User: The target is a conserved protein from Parvibaculaceae.

Target sequence: MILPADLPYLRWVLLKLLASQGGGYWAADGSLARGLDAIGFGASMAQVRAGLFWLADVSAAEIKTAGENVSARLTQAGLDVVEGRQLVPGIKKPLHLDLEE

Starting minibinder: MSEEEKEEKKIDLLIDVAIKAPVLRDVGLHEEAERLLKILEKIKRGGGNLEPLTEEEKEEYERLRSLAQEVIEEAKRNQ

Advisor: All structures and shifts in binding described here are computed predictions, unconfirmed by measurement.

User: What happens if the binder takes I to L at position 11 and V to G at position 23?

Advisor: Predicted binding is weaker, so the starting design remains the parent, the best design so far. In the binder's first helix, L11 keeps I11's contacts with target W12 and L97 but loses H96, while G23 gives up valine's faint contact with target Q21 and Y25. New polar contacts, including a salt bridge from binder D26 to target R34, apparently do not compensate. Either substitution could be responsible.

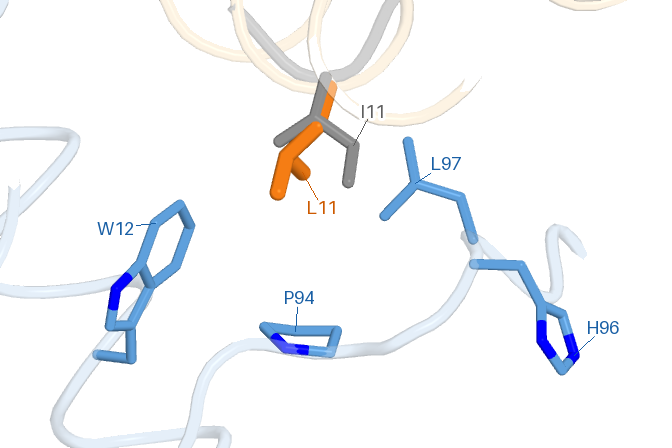
I to L at binder position 11 beside target W12, P94, H96 and L97, with the old side chain gray, the new one orange and target residues blue. These views use one predicted model apiece and draw its polar contacts as dashes; the text goes by what most predictions agree on, which may be fewer bonds.

User: How about K to A at position 20?

Advisor: This weakens predicted binding. Binder K20 only grazes target S20, and alanine makes no lasting contact. The hydrogen bond from binder D16, a helical turn away, to target S20 also disappears, so the lysine may help support its neighbour.

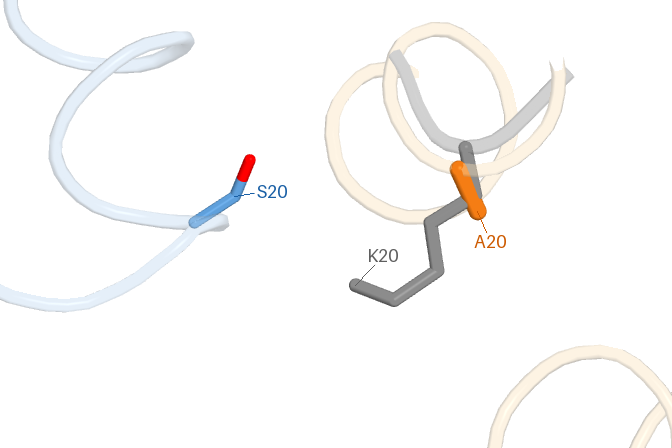
K to A at binder position 20, with target S20.

User: And E to M at position 4?

Advisor: Predicted binding is about the same, and the parent stays. Neither side chain holds a contact with the target from this spot early in the first helix. The salt bridge between binder D26 and target R34 appears again, without evident benefit.

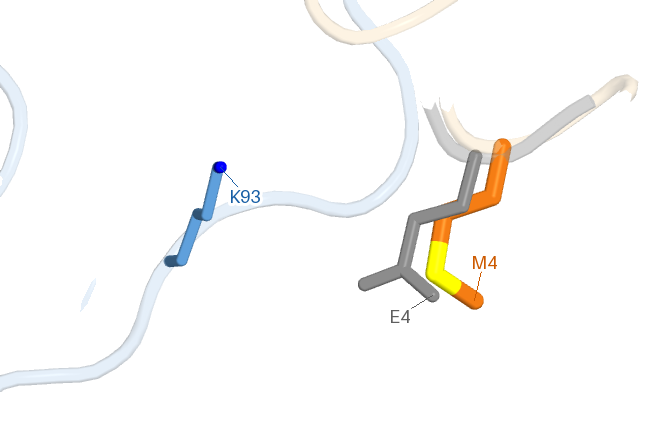
E to M at binder position 4, with target K93.

User: What about E to K at position 4 instead?

Advisor: Again predicted binding hardly moves, so E4 is retained. Lysine also fails to engage the target, which probably explains why even a charge reversal matters so little.

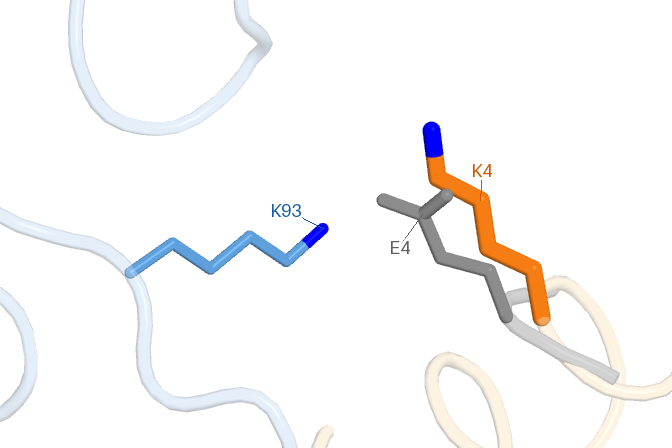
E to K at binder position 4, with target K93.

User: What comes of E to K at position 7 with K to R at position 76?

Advisor: Predicted binding is far weaker. In the parent, binder E7 rests against target H96, while binder K76, in the third helix, hydrogen-bonds to the backbone of target G23 and lies against G24 and Y25. The variant cannot be placed reliably on the target, so there are no new contacts to interpret, and neither substitution can be singled out.

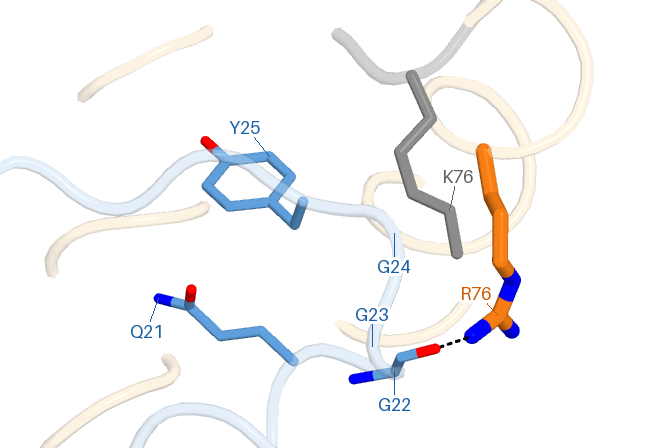
K to R at binder position 76, with target Q21 through Y25.

User: How does P to V at position 22 fare?

Advisor: Predicted binding is far stronger, and this design becomes the parent. Valine sits against target S31 and R34 just as proline does, but contacts change around it. Binder I15 reaches target V13, binder D26 pairs with target R34, and binder K76 hydrogen-bonds to the backbone of target Q21, although binder I19 loses target L32. Proline lacks the backbone amide hydrogen that helices use, so replacing it plausibly lets the first helix seat better. The salt bridge alone is an unlikely explanation, since it appears in earlier rounds without a gain.

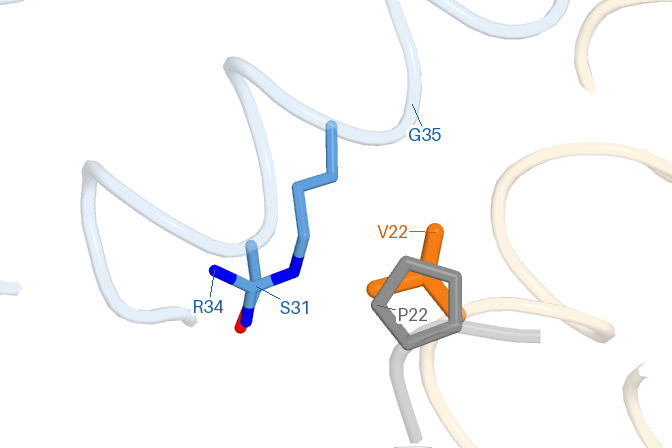
P to V at binder position 22, with target S31, R34 and G35.

User: On that parent, what do I to V at position 19 and L to I at position 37 do?

Advisor: The pair gives weaker predicted binding. Binder V19 still meets target L17 and Q21 and adds S20, but binder I15 loses target V13. Position 37, in the binder's second helix, only brushes target A38 with either residue. Valine may fill its site less fully, though this round does not isolate it.

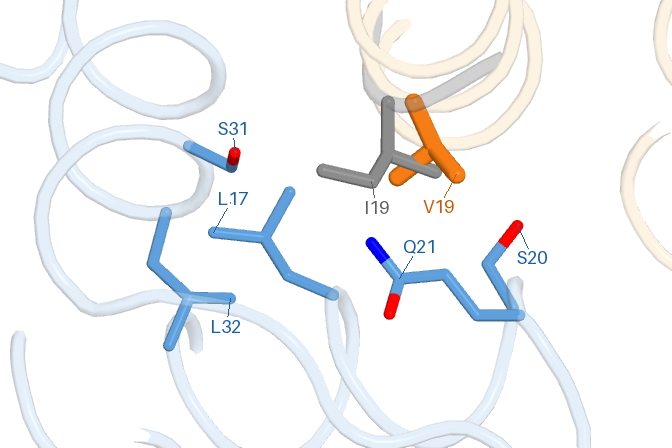
I to V at binder position 19, with target L17, S20, Q21, S31 and L32.

User: What about K to R at position 44 with R to M at position 65?

Advisor: Predicted binding is essentially unchanged, and neither is carried forward. At binder position 44, arginine moves the hydrogen bond from the backbone of target A38 to that of I39 and also leans on I39, seemingly an even trade. Binder position 65 has no stable target contact before or after.

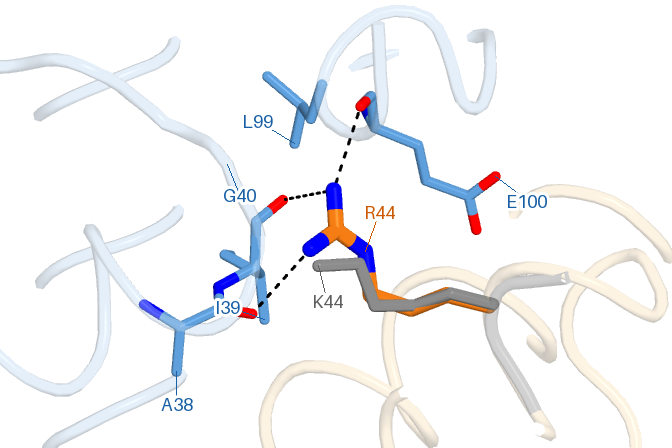
K to R at binder position 44, with target A38, I39, G40, L99 and E100.

User: And I to Y at position 19?

Advisor: Predicted binding comes out weaker. Tyrosine keeps target L17 and Q21 and extends to Y25, S31 and L32. However, binder I15 loses target V13, and binder I72 loses target Y25. The bulky ring seems to gain its contacts at the expense of the surrounding fit.

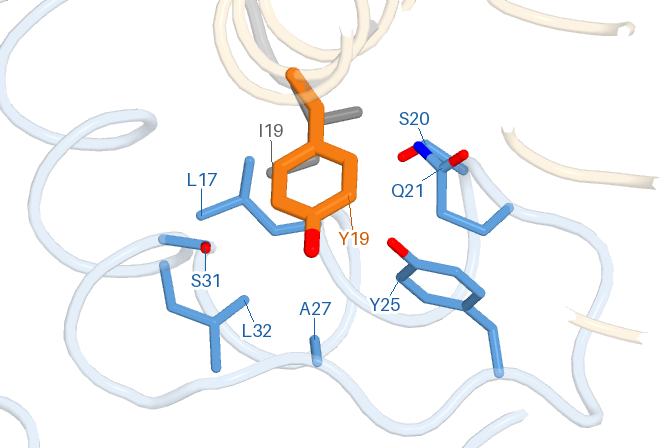
I to Y at binder position 19, with target residues including L17, Q21, Y25, S31 and L32.

User: What does D to S at position 26 do?

Advisor: It makes predicted binding much weaker. Binder D26 hydrogen-bonds to target S31 and forms the salt bridge with target R34. Serine is shorter and uncharged, so it cannot replace that ion pair. This is a likely cause, but the variant's modelled position is too uncertain to show which contacts survive.

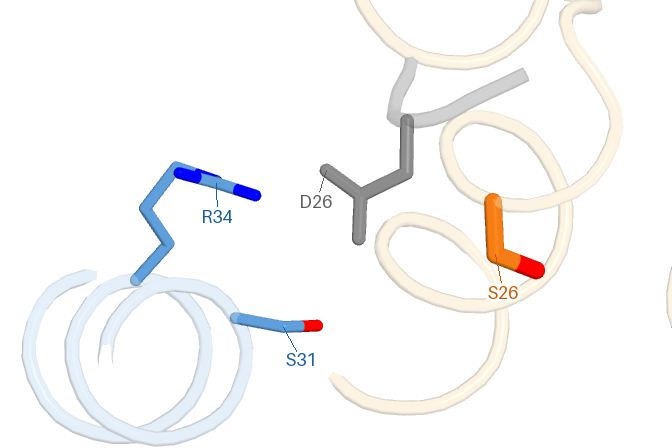
D to S at binder position 26, with target S31 and R34.

User: How about Q to H at position 79?

Advisor: Predicted binding is weaker than the parent's. Q79, the binder's terminal residue, skims target G24 and W26, whereas histidine lies against W26 and hydrogen-bonds to it. Binder I15 loses target V13 far away, but the local contacts do not explain the decline.

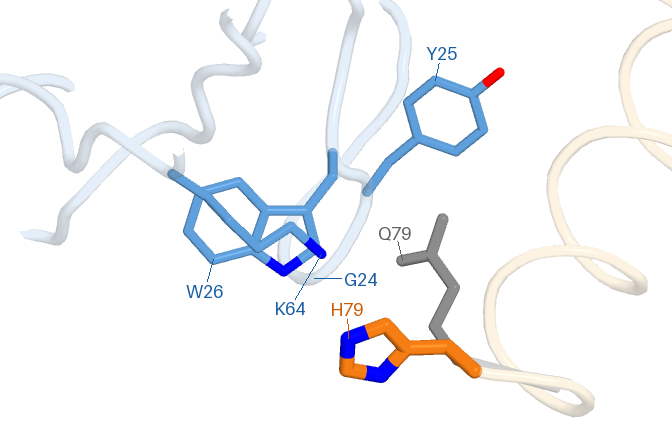
Q to H at binder position 79, with target G24, Y25, W26 and K64.

User: What happens with I to M at position 15?

Advisor: Predicted binding becomes far weaker. Methionine keeps isoleucine's contacts with target V13, K16 and L17 and adds I39. Yet binder I11 loses target H96, and binder I19 loses target L17. These binder residues flank position 15 on the same helical face, suggesting that the longer side chain disturbs the whole hydrophobic strip.

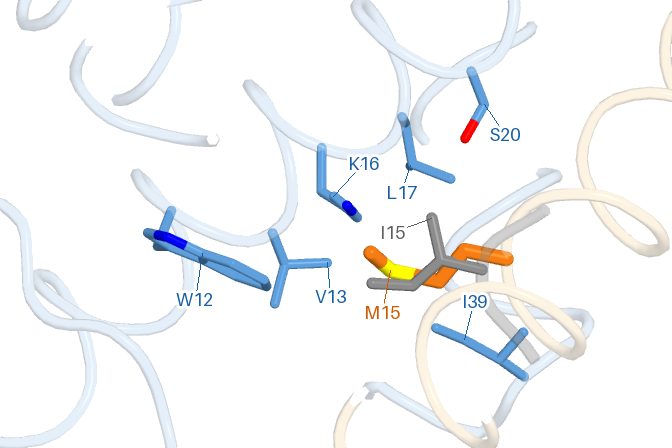
I to M at binder position 15, with target W12, V13, K16, L17, S20 and I39.

User: And V to L at position 22?

Advisor: With leucine, predicted binding is much weaker. Binder V22 lies against target S31 and R34, while the variant has no trustworthy bound arrangement. Since valine does far better than both proline and leucine, the site may need a compact side chain together with an ordinary helical backbone.

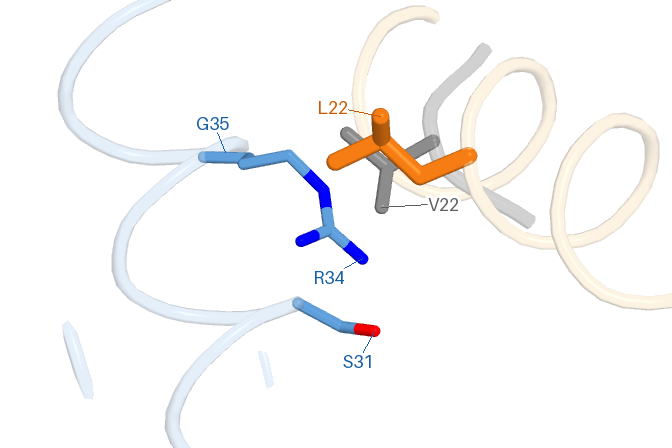
V to L at binder position 22, with target S31, R34 and G35.

User: What about V to I at position 23?

Advisor: Predicted binding stays level, so the parent keeps V23. Valine lightly touches target Q21 and Y25, and isoleucine settles more fully against Q21. The extra carbon seems tolerated but brings no clear advantage.

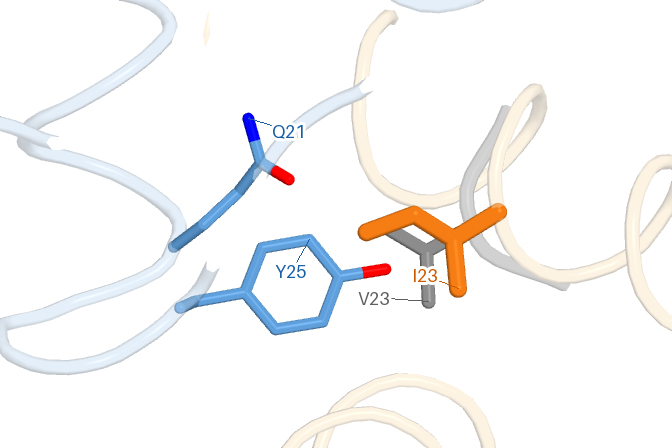
V to I at binder position 23, with target Q21 and Y25.

User: How do I to F at position 19 and I to L at position 72 fare together?

Advisor: They yield weaker predicted binding. Binder F19 retains target L17 and Q21, and binder L72 retains target Q21 and Y25. Binder Q79 gains target Y25, while binder I15 loses target V13. Crowding by the ring would agree with the tyrosine result, but the substitution at 72 may contribute.

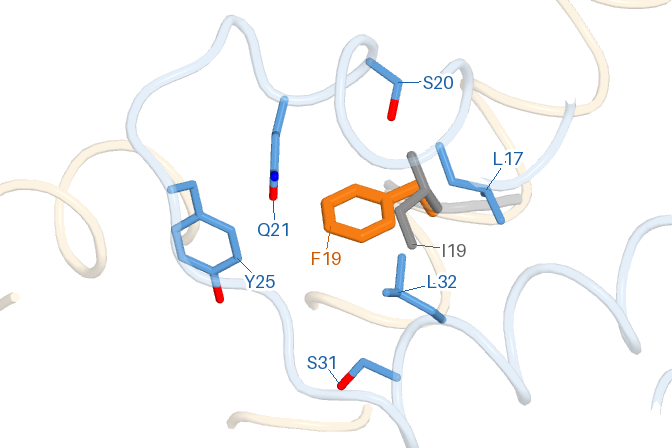
I to F at binder position 19, with target residues including L17, S20, Q21 and Y25.

User: What of E to D at position 7 with Q to K at position 79?

Advisor: Predicted binding is weaker by a large margin. Where binder E7 rests on target H96, the shorter aspartate only grazes L95 and H96. Binder K79 keeps just a faint contact with target W26, and binder I15 loses target V13. Both rounds that replace E7 fare badly, hinting that glutamate matters there, though each includes another substitution.

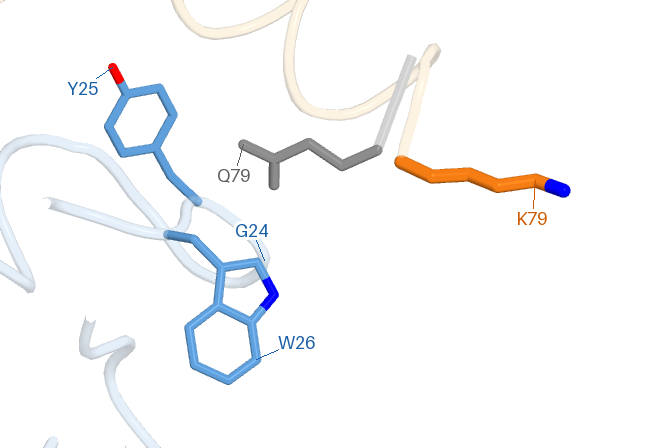
Q to K at binder position 79, with target G24, Y25 and W26.

User: And I to F at position 19 with L to I at position 40?

Advisor: This combination leaves predicted binding far weaker. Binder F19 adds target Y25 to L17 and Q21, but binder I40 scarcely reaches target A38, which leucine sits against. Binder K44 gains target L99, and binder I15 again loses target V13. The drop exceeds that of the other phenylalanine round, so looser contact at position 40 may add to the cost.

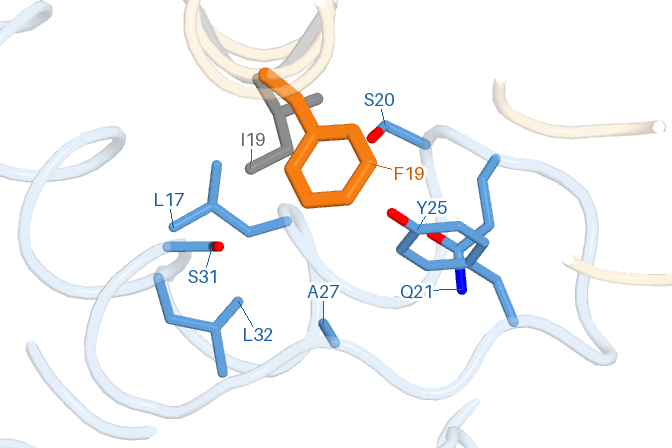
I to F at binder position 19, with target residues including L17, Q21, Y25 and A27.

User: What happens with I to M at position 11 and A to I at position 18?

Advisor: Predicted binding is stronger, and both substitutions enter the parent. Binder M11 keeps target P94 and L97 while exchanging H96 for W12. Binder A18 only skims target G35, A38 and I39, whereas isoleucine fits against L17, G35 and I39, plausibly filling spare hydrophobic space.

The binder also shifts on the target. Its L14 and I15 reach target L97, and its D16 hydrogen-bonds to target Q21. In exchange, close packing is lost between binder E8 and target K93, binder I15 and target V13, and binder V22 and target R34. The gain cannot be assigned to either substitution alone.

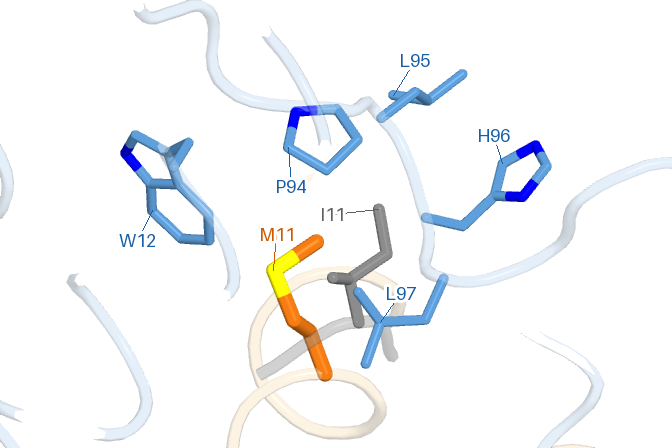
I to M at binder position 11, with target W12, P94, L95, H96 and L97.

User: Which design is best overall?

Advisor: It combines P to V at position 22, I to M at position 11 and A to I at position 18. Its predicted binding is far stronger than the starting design's, and its interface is modelled with confidence.

Final sequence: MSEEEKEEKKMDLLIDVIIKAVVLRDVGLHEEAERLLKILEKIKRGGGNLEPLTEEEKEEYERLRSLAQEVIEEAKRNQ

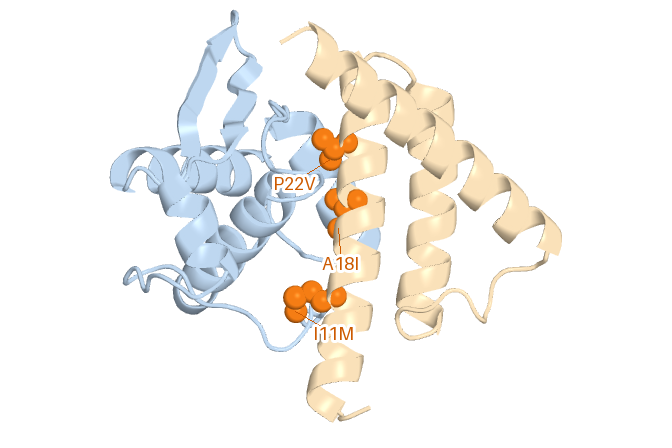
The final complex, with the target pale blue, the binder pale orange and side chains that differ from the start as orange spheres.

User: What does this target want from a binder?

Advisor: The predictions favor a helix with a closely fitted hydrophobic face. Binder M11, L14, I15, I18 and I19 together cover target W12, L17, I39, P94 and L97. Isoleucine is the best residue tried at 15 and 19, as is valine at 22, against target S31 and L32. Methionine at 11 and isoleucine at 18 are favored as a pair.

Around that face, the predictions favor complementary polar groups. Binder E8, D12 and E34 form salt bridges with target K93, K16 and R34 respectively, and binder K44 pairs with target D98, though none of these is tested alone. Aspartate is strongly favored over serine at binder position 26, where in the final model it hydrogen-bonds to target Y25, S31 and the backbone of A28.

The predictions argue against proline or leucine at binder position 22, methionine at 15, aromatic rings at 19, alanine at 20 and histidine at 79, and less directly against replacing binder E7 or L40. Overall, they favor side chains sized to their sites, because a larger residue can touch more of the target and still weaken predicted binding.